The target was a META domain-containing protein from Spirosoma. Its site was a stretch of β-strands and the loops around them, mixing hydrophobic, polar and charged side chains.

Target sequence: MKSLLFALSCVLLVSQCKPSAPKLDPKIARLVGTWVLEKPDSAAGSTVTFALDMANPPHDITSFDLQGQSVQTSYVGRMYATIDGTMQFQQISQTAKSGSDQTDPSVSQSYLVKLGSVARYEQLTDSTLRLYFGRPRSGVLSYKIRR

Starting design, a 94-residue minibinder: QKKEFIKSIEFVLKALKKVKNPKELKELVEELNDFFEKYGDEIGGNFEEKLQFILNLFTKDADYRDEETKFRKLLRYLKRLGEDILEFLKKENQ

In silico complex, binder last:
């Protein structure tokens, strides 16, 4: 009886070691947070929030949940990034259809198409973020951190 | 079934040790992607999205300046992804 309870305690301790929790590179960690678009002016004020997905090991390719707002459009999705500056957005989806989306959808749709085309990122400072889309980086989304 | 997927991942990881060029690596990634299209719904996690990330670097990435550097990074990415999938699946077999 006592040896069975001791074995259970040992199993729990091993589970707490989290063998798949490697150190997170500071460059990746700085992506966490809410970013506010400054350029292009047409969608300025749009936001994207990156939250680290700790359910998946942050090896090489780090997973993030995202949510954001552009004009009257809310959106969610997934983002993946590497320390060498590669980034991709996947599964961007908007909220359920509403009448407001039909009244002025063009600005938010243009922004979301550009966001879905992002291939690289660059952090010029810990408070600025550039996302590059198009070939060979024909466009940029410029953000500033919202603390 | 999970056991068949585990064997497929183990095969891919073994094959990765012998990959010598980007074309062979792309073929392995595409083979794994085909398996995910067939069985991905039965497997938890978001591993398919990471595989799609890797596949997009082969097919749509024009920003790599050096093909050898790209090859080495993609090989590491795929190996690590395969190891993570195996760890996940073996925990669920318990």
């Amino acid at each position: 009886m006592k040896s069975l309870l001791f074995a259970l305690s040992c199993v729990l301790l091993v589970s707490q070691c989290k063998p798949s929790a490697p150190k997170l590179d500071p460059k990746i960690a700085r992506l966490v947070g809410t970013w506010v678009l400054e350029k292009p002016d047409s969608a300025a004020g749009s936001t994207v929030t990156f939250a680290l997905d700790m359910a998946n090991p942050p090896h090489d390719i780090t997973s993030f949940d995202l949510q954001g707002q552009s004009v009257q459009t809310s959106y969610v999705g997934r983002m993946y990034a590497t320390i060498d500056g590669t980034m991709q957005f996947q599964q961007i989806s908007q909220t359920a259809k509403s009448g407001s989306d039909q009244t002025d959808p063009s600005v938010s749709q243009s922004y979301l198409v550009k966001l879905g085309s992002v291939a690289r990122y660059e952090q010029l400072t810990d408070s600025t973020l550039r996302l590059y889309f198009g070939r060979p980086r024909s466009g940029v989304l410029s953000y500033k951190i919202r603390r | 079934q999970k056991k068949e997927f585990i064997k497929s991942i183990e095969f891919v990881l073994k094959a990765l040790k012998k990959v010598k060029n980007p074309k062979e690596l792309k073929e392995l990634v595409e083979e794994l992607n085909d398996f995910f299209e067939k069985y991905g719904d039965e497997i938890g996690g978001n591993f398919e999205e990471k595989l799609q990330f890797i596949l997009n670097l082969f097919t749509k990435d024009a920003d790599y300046r050096d093909e050898e550097t790209k090859f080495r990074k993609l090989l590491r990415y795929l190996k690590r992804l395969g190891e993570d999938i195996l760890e996940f699946l073996k925990k669920e077999n318990q």

The binder's third helix lay against target Ile61, Tyr80, Thr82 and Gln88, and its fourth faced target His59, Asp60 and Asp84. All structures were computed, and each change was judged from the predicted interface rather than by experiment.

The first variant, N46T with K73E, gave a large predicted loss. Binder Asn46, in a loop, had hydrogen-bonded to target Asp53 and Asn56, while Lys73 on the fourth helix had formed a salt bridge with target Asp84. No reliable complex emerged. Glutamate facing that aspartate may have been repelled, but the replacements were not tested separately.

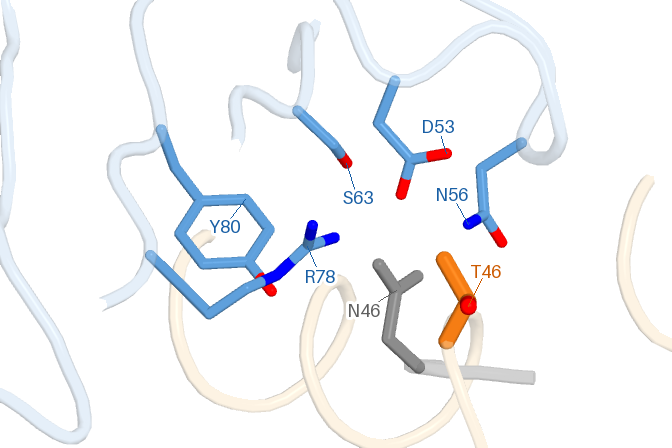
N46T overlaid on the earlier pose near target Asp53 and Asn56, with the old side chain gray, the new one orange and target residues blue. Dashes in these pictures mark polar contacts in a single prediction; the description keeps to bonds found in a majority of the models.

N46Q with N56Y was expected to be a weaker binder than the starting design. Binder Gln46 still reached target Asn56 but no longer bonded to Asp53. On the third helix, Tyr56 traded a hydrogen bond to target Gln88 for packing against Gln88 and Ala119. Either replacement could have been responsible.

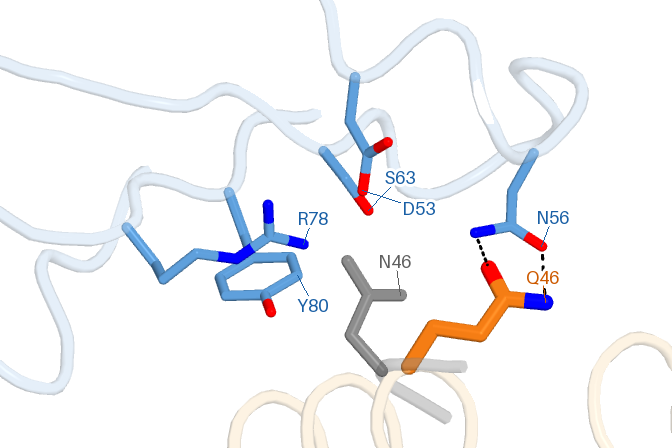
N46Q beside target Asp53, Asn56 and Arg78.

D61E was predicted to be neutral. With either acid, this binder loop position only grazed target Arg135.

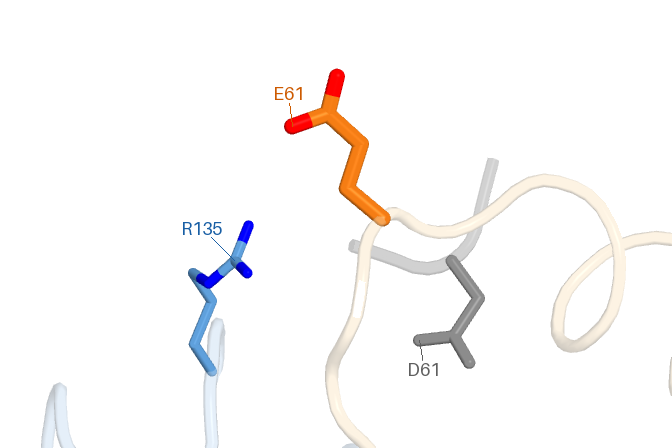
D61E near target Arg135, with the old binder overlaid on the new pose.

A large predicted loss followed F53H with R76M, and the model could not place the binder confidently. Binder Phe53, on the third helix, had nestled among target Ile61, Tyr80, Thr82, Thr86 and Gln88. Arg76, on the fourth, had paired with target Asp60. A smaller, polar histidine plausibly suited Phe53's patch poorly, though it was never tried alone.

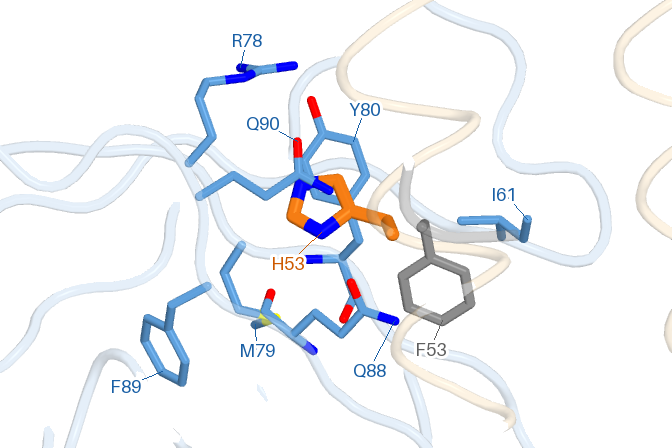
F53H overlaid on the earlier pose among target Ile61, Tyr80 and Gln88.

N46D with T69W was predicted to be beneficial and became the current lead. Binder Asp46 formed a salt bridge with target Arg78, hydrogen-bonded to Ser63 and packed against Asn56 and Tyr80, also bonding to Asn56 through backbone. This may have outweighed the nearby negative charge of target Asp53. Binder position 69, on the fourth helix, had no consistent contact before or after, so the contacts pointed to Asp46 without isolating it.

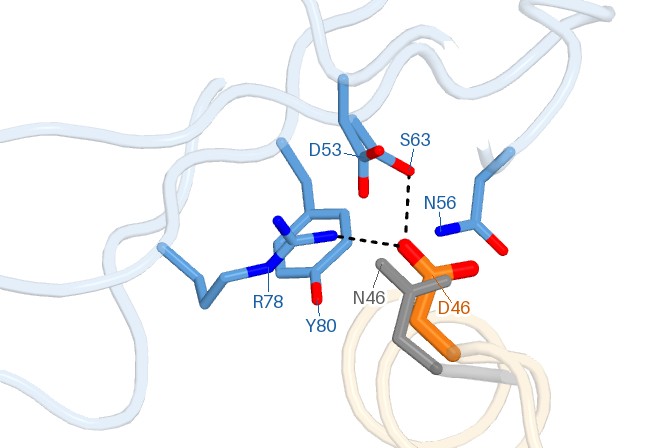
N46D among target Asp53, Ser63, Arg78 and Tyr80.

K50L with D61Q was expected to be a much weaker binder, with no dependable placement. Binder Lys50, on the third helix, had lain against target Ile61 and Tyr80 and hydrogen-bonded to the Ile61 backbone, a bond that a leucine side chain cannot make. Binder Asp61 had only brushed target Arg120, making Lys50 the likelier, though unproven, source of the loss.

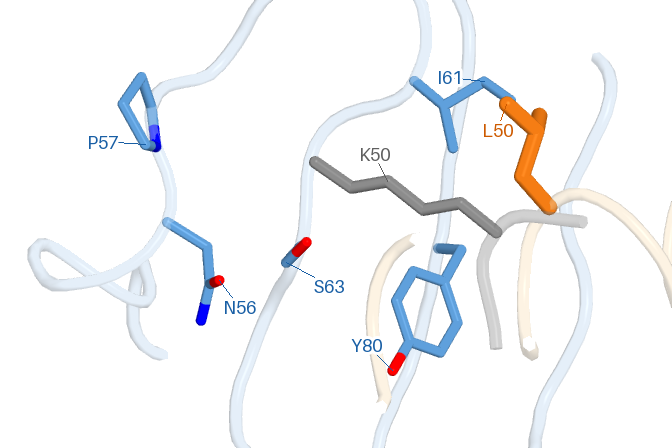
K50L overlaid on the earlier pose beside target Pro57, Ile61 and Tyr80.

N56F alone produced a predicted gain and was carried forward. Binder Phe56 gave up asparagine's hydrogen bond to target Gln88 and packed against Gln88 and Ala119, while binder Trp69 settled against target Asp84. Covering this surface was apparently worth more than the bond. Tyrosine had packed similarly in a weaker variant, but that one also carried N46Q.

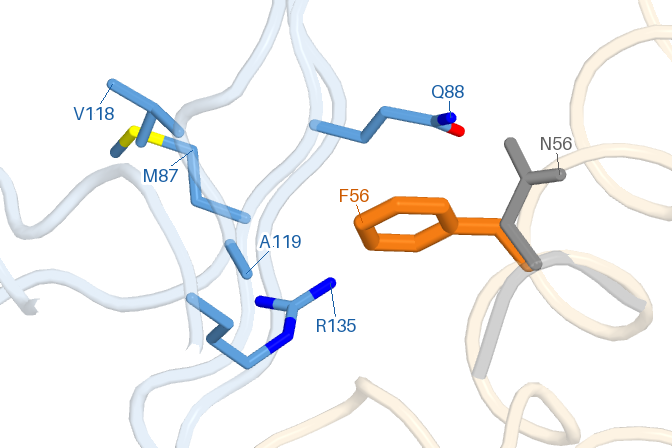
N56F beside target Gln88 and Ala119.

R76D was predicted to be strongly deleterious and left no convincing complex. It replaced binder Arg76, the salt-bridge partner of target Asp60, with a like charge. Either the lost pairing or new repulsion might have explained this.

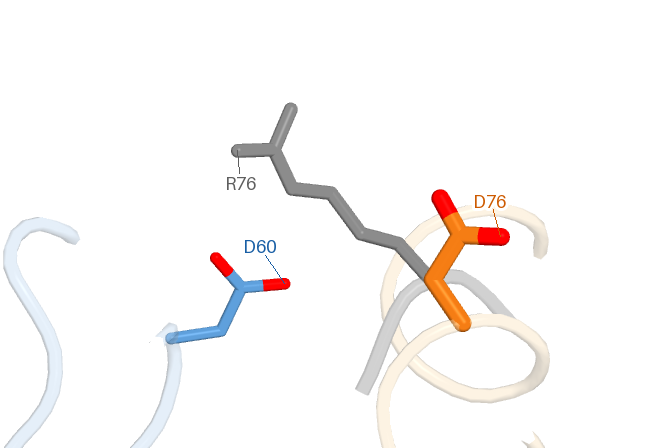
R76D opposite target Asp60.

Combining D46Y and Q52F brought a large predicted loss, without a trustworthy binding mode. Tyrosine removed binder Asp46's charge from beside target Arg78 and may have crowded that polar niche. Binder Gln52, on the third helix, had only skimmed target Gln88 and Gln90, although phenylalanine there could also have contributed.

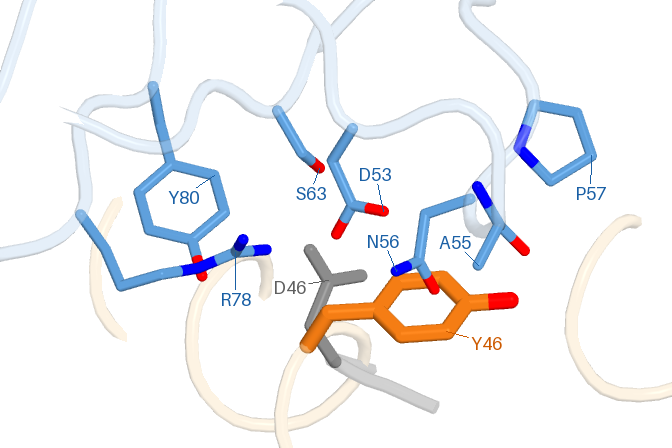
D46Y overlaid on the earlier pose near target Asn56, Ser63 and Arg78.

The variant with E49G and K60V was expected to be a stronger binder and became the current lead. On the third helix, binder Gly49 kept a backbone hydrogen bond to target Gln90, but lost glutamate's packing on Tyr80 and Gln90 and its bond to Gln91. Binder loop residue 60 went from no steady contact to brushing target Ala119 and Arg120. Elsewhere, binder Lys50 bonded to the target Pro57 backbone, Thr59 bonded to target Arg135, and Tyr77 packed on target Ile61. The helix may have seated better, but neither replacement could be credited alone.

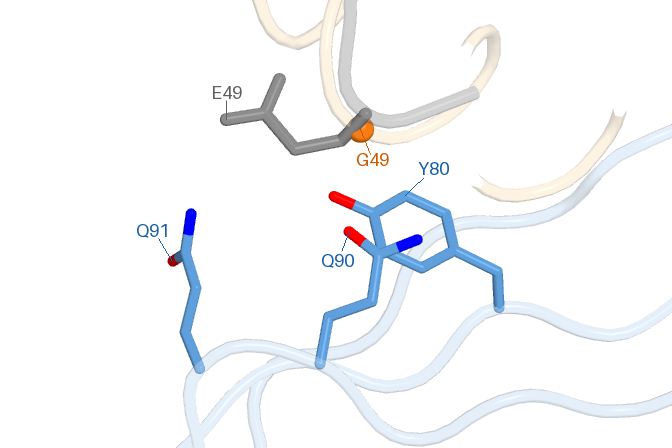
E49G beside target Tyr80, Gln90 and Gln91.

Y77W with D84E, both on the fourth helix, was predicted to be deleterious. Binder Tyr77 had packed on target Asp60, Ile61 and Thr82 and hydrogen-bonded to target Asp84. Tryptophan lost the Ile61 contact and merely packed against that aspartate. Binder Glu84 still touched target His59 but no longer bonded to it. The new bonds from binder Lys50 and Thr59 also disappeared, suggesting that the larger side chains shifted the fit.

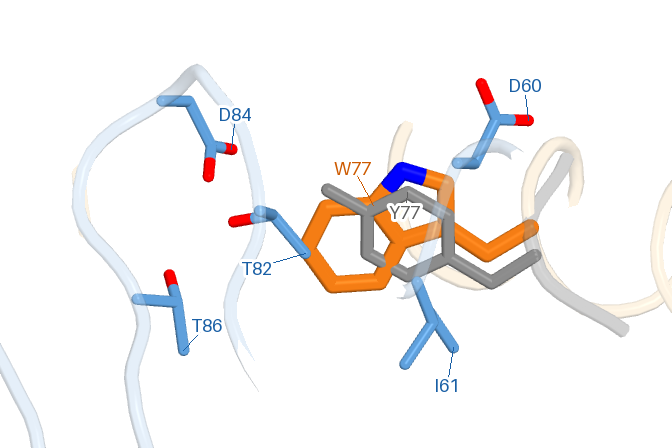
Y77W among target Asp60, Ile61, Thr82 and Asp84.

Q52K made no appreciable difference to predicted binding. Like glutamine, binder Lys52 stayed at the fringe of target Gln88 and Gln90.

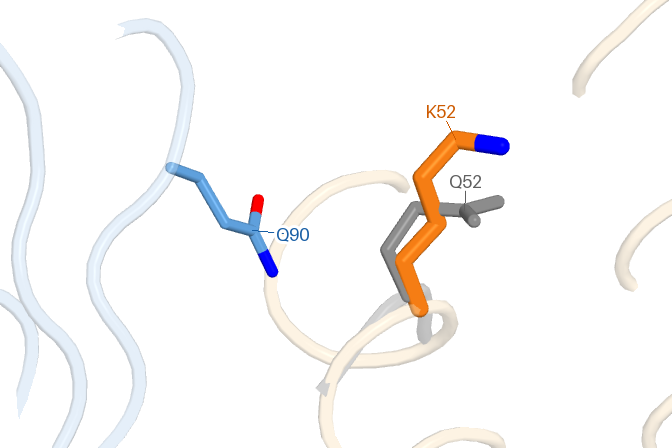
Q52K near target Gln90.

For F56G with Y77R, the predicted loss was large. Binder Gly56 had no ring to cover target Gln88 and Ala119, and glycine can also loosen a helix. Binder Arg77 gained salt bridges to target Asp60 and Asp84 and a hydrogen bond to Thr82, but lost contact with Ile61. The added charge pairs evidently did not compensate for the combined loss of aromatic packing.

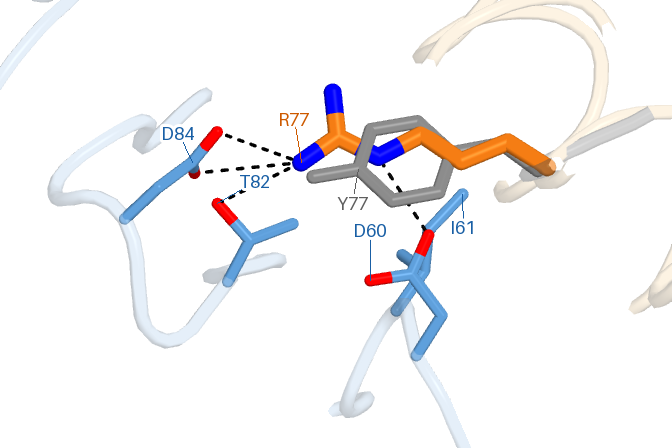
Y77R among target Asp60, Ile61, Thr82 and Asp84.

D46W with G49V was expected to bind far more weakly, and no credible complex was found. Binder Asp46's polar network around target Arg78 again gave way to a bulky ring. Valine may also have crowded binder position 49's approach to target Gln90, though the much longer glutamate had fitted there earlier.

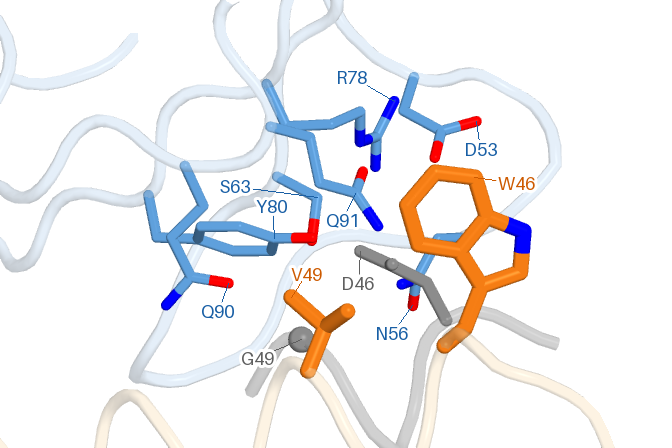
D46W and G49V near target Arg78, Tyr80 and Gln90.

Y77H was predicted to be neutral, and the current lead stood. Binder His77 kept the packing on target Asp60, Ile61 and Thr82, and hydrogen-bonded to Asp60 instead of Asp84. Unlike tryptophan and arginine, it preserved the Ile61 contact, which may be why it was tolerated.

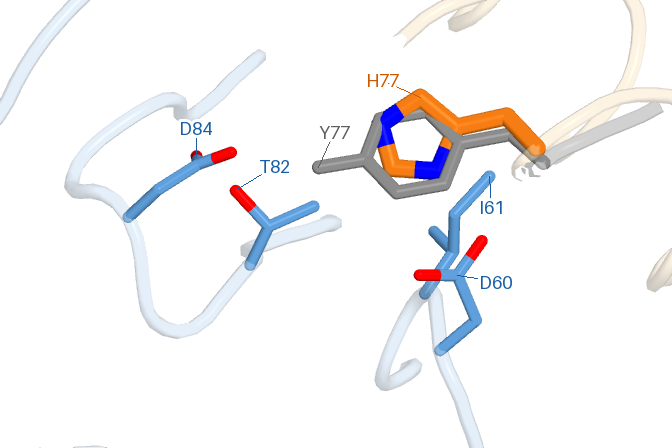
Y77H beside target Asp60, Ile61 and Thr82.

R76A left predicted binding about the same, although binder Ala76 lost the salt bridge and scarcely reached target Asp60. That pairing therefore appeared dispensable. In hindsight, R76D more likely suffered from repulsion, and the loss with F53H and R76M more likely came from position 53.

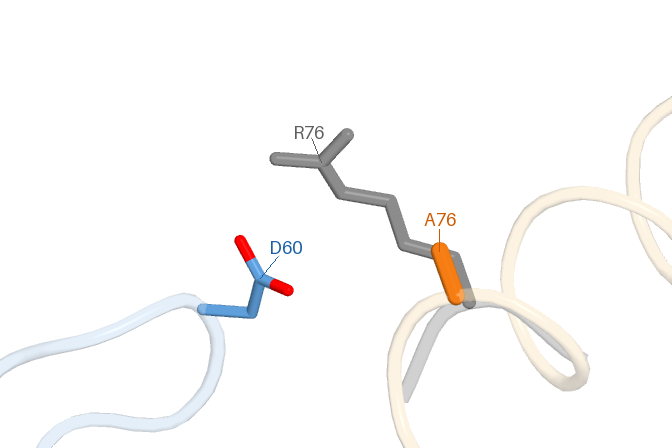
R76A opposite target Asp60.

The best design carried N46D, E49G, N56F, K60V and T69W. It had a confidently modelled interface and was expected to be a much stronger binder than the start.

Final design: QKKEFIKSIEFVLKALKKVKNPKELKELVEELNDFFEKYGDEIGGDFEGKLQFILFLFTVDADYRDEEWKFRKLLRYLKRLGEDILEFLKKENQ

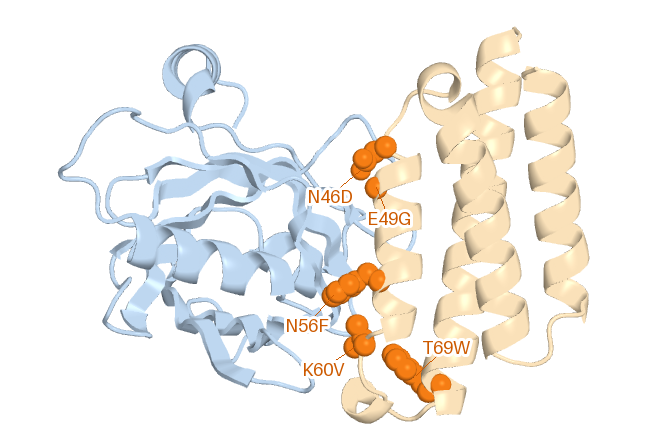
The final complex, with the target pale blue, the binder pale orange and side chains that differ from the start as orange spheres.

Overall, the predictions favored aromatic packing flanked by well-placed polar groups. The best-supported choice was phenylalanine at binder position 56, over target Gln88 and Ala119. Mostly on the evidence of paired replacements, they also favored Phe53 against target Ile61, Tyr80 and Thr82, a small acid at binder position 46 facing target Arg78 and Ser63, and Lys50 reaching the target backbone. Binder position 77 suited tyrosine or histidine touching target Ile61. Binder Lys73 and Asp84 were worth keeping opposite target Asp84 and His59, respectively, and Gly49 with Val60 was favored as a pair. Binder positions 52, 61 and 76 each tolerated a replacement. The clearest thing to avoid was an acid at binder position 76, facing target Asp60. Variants with an acid at 73, bulky rings at 46, or no aromatic packing from 53 or 56 after it had been established also fared poorly in the predictions.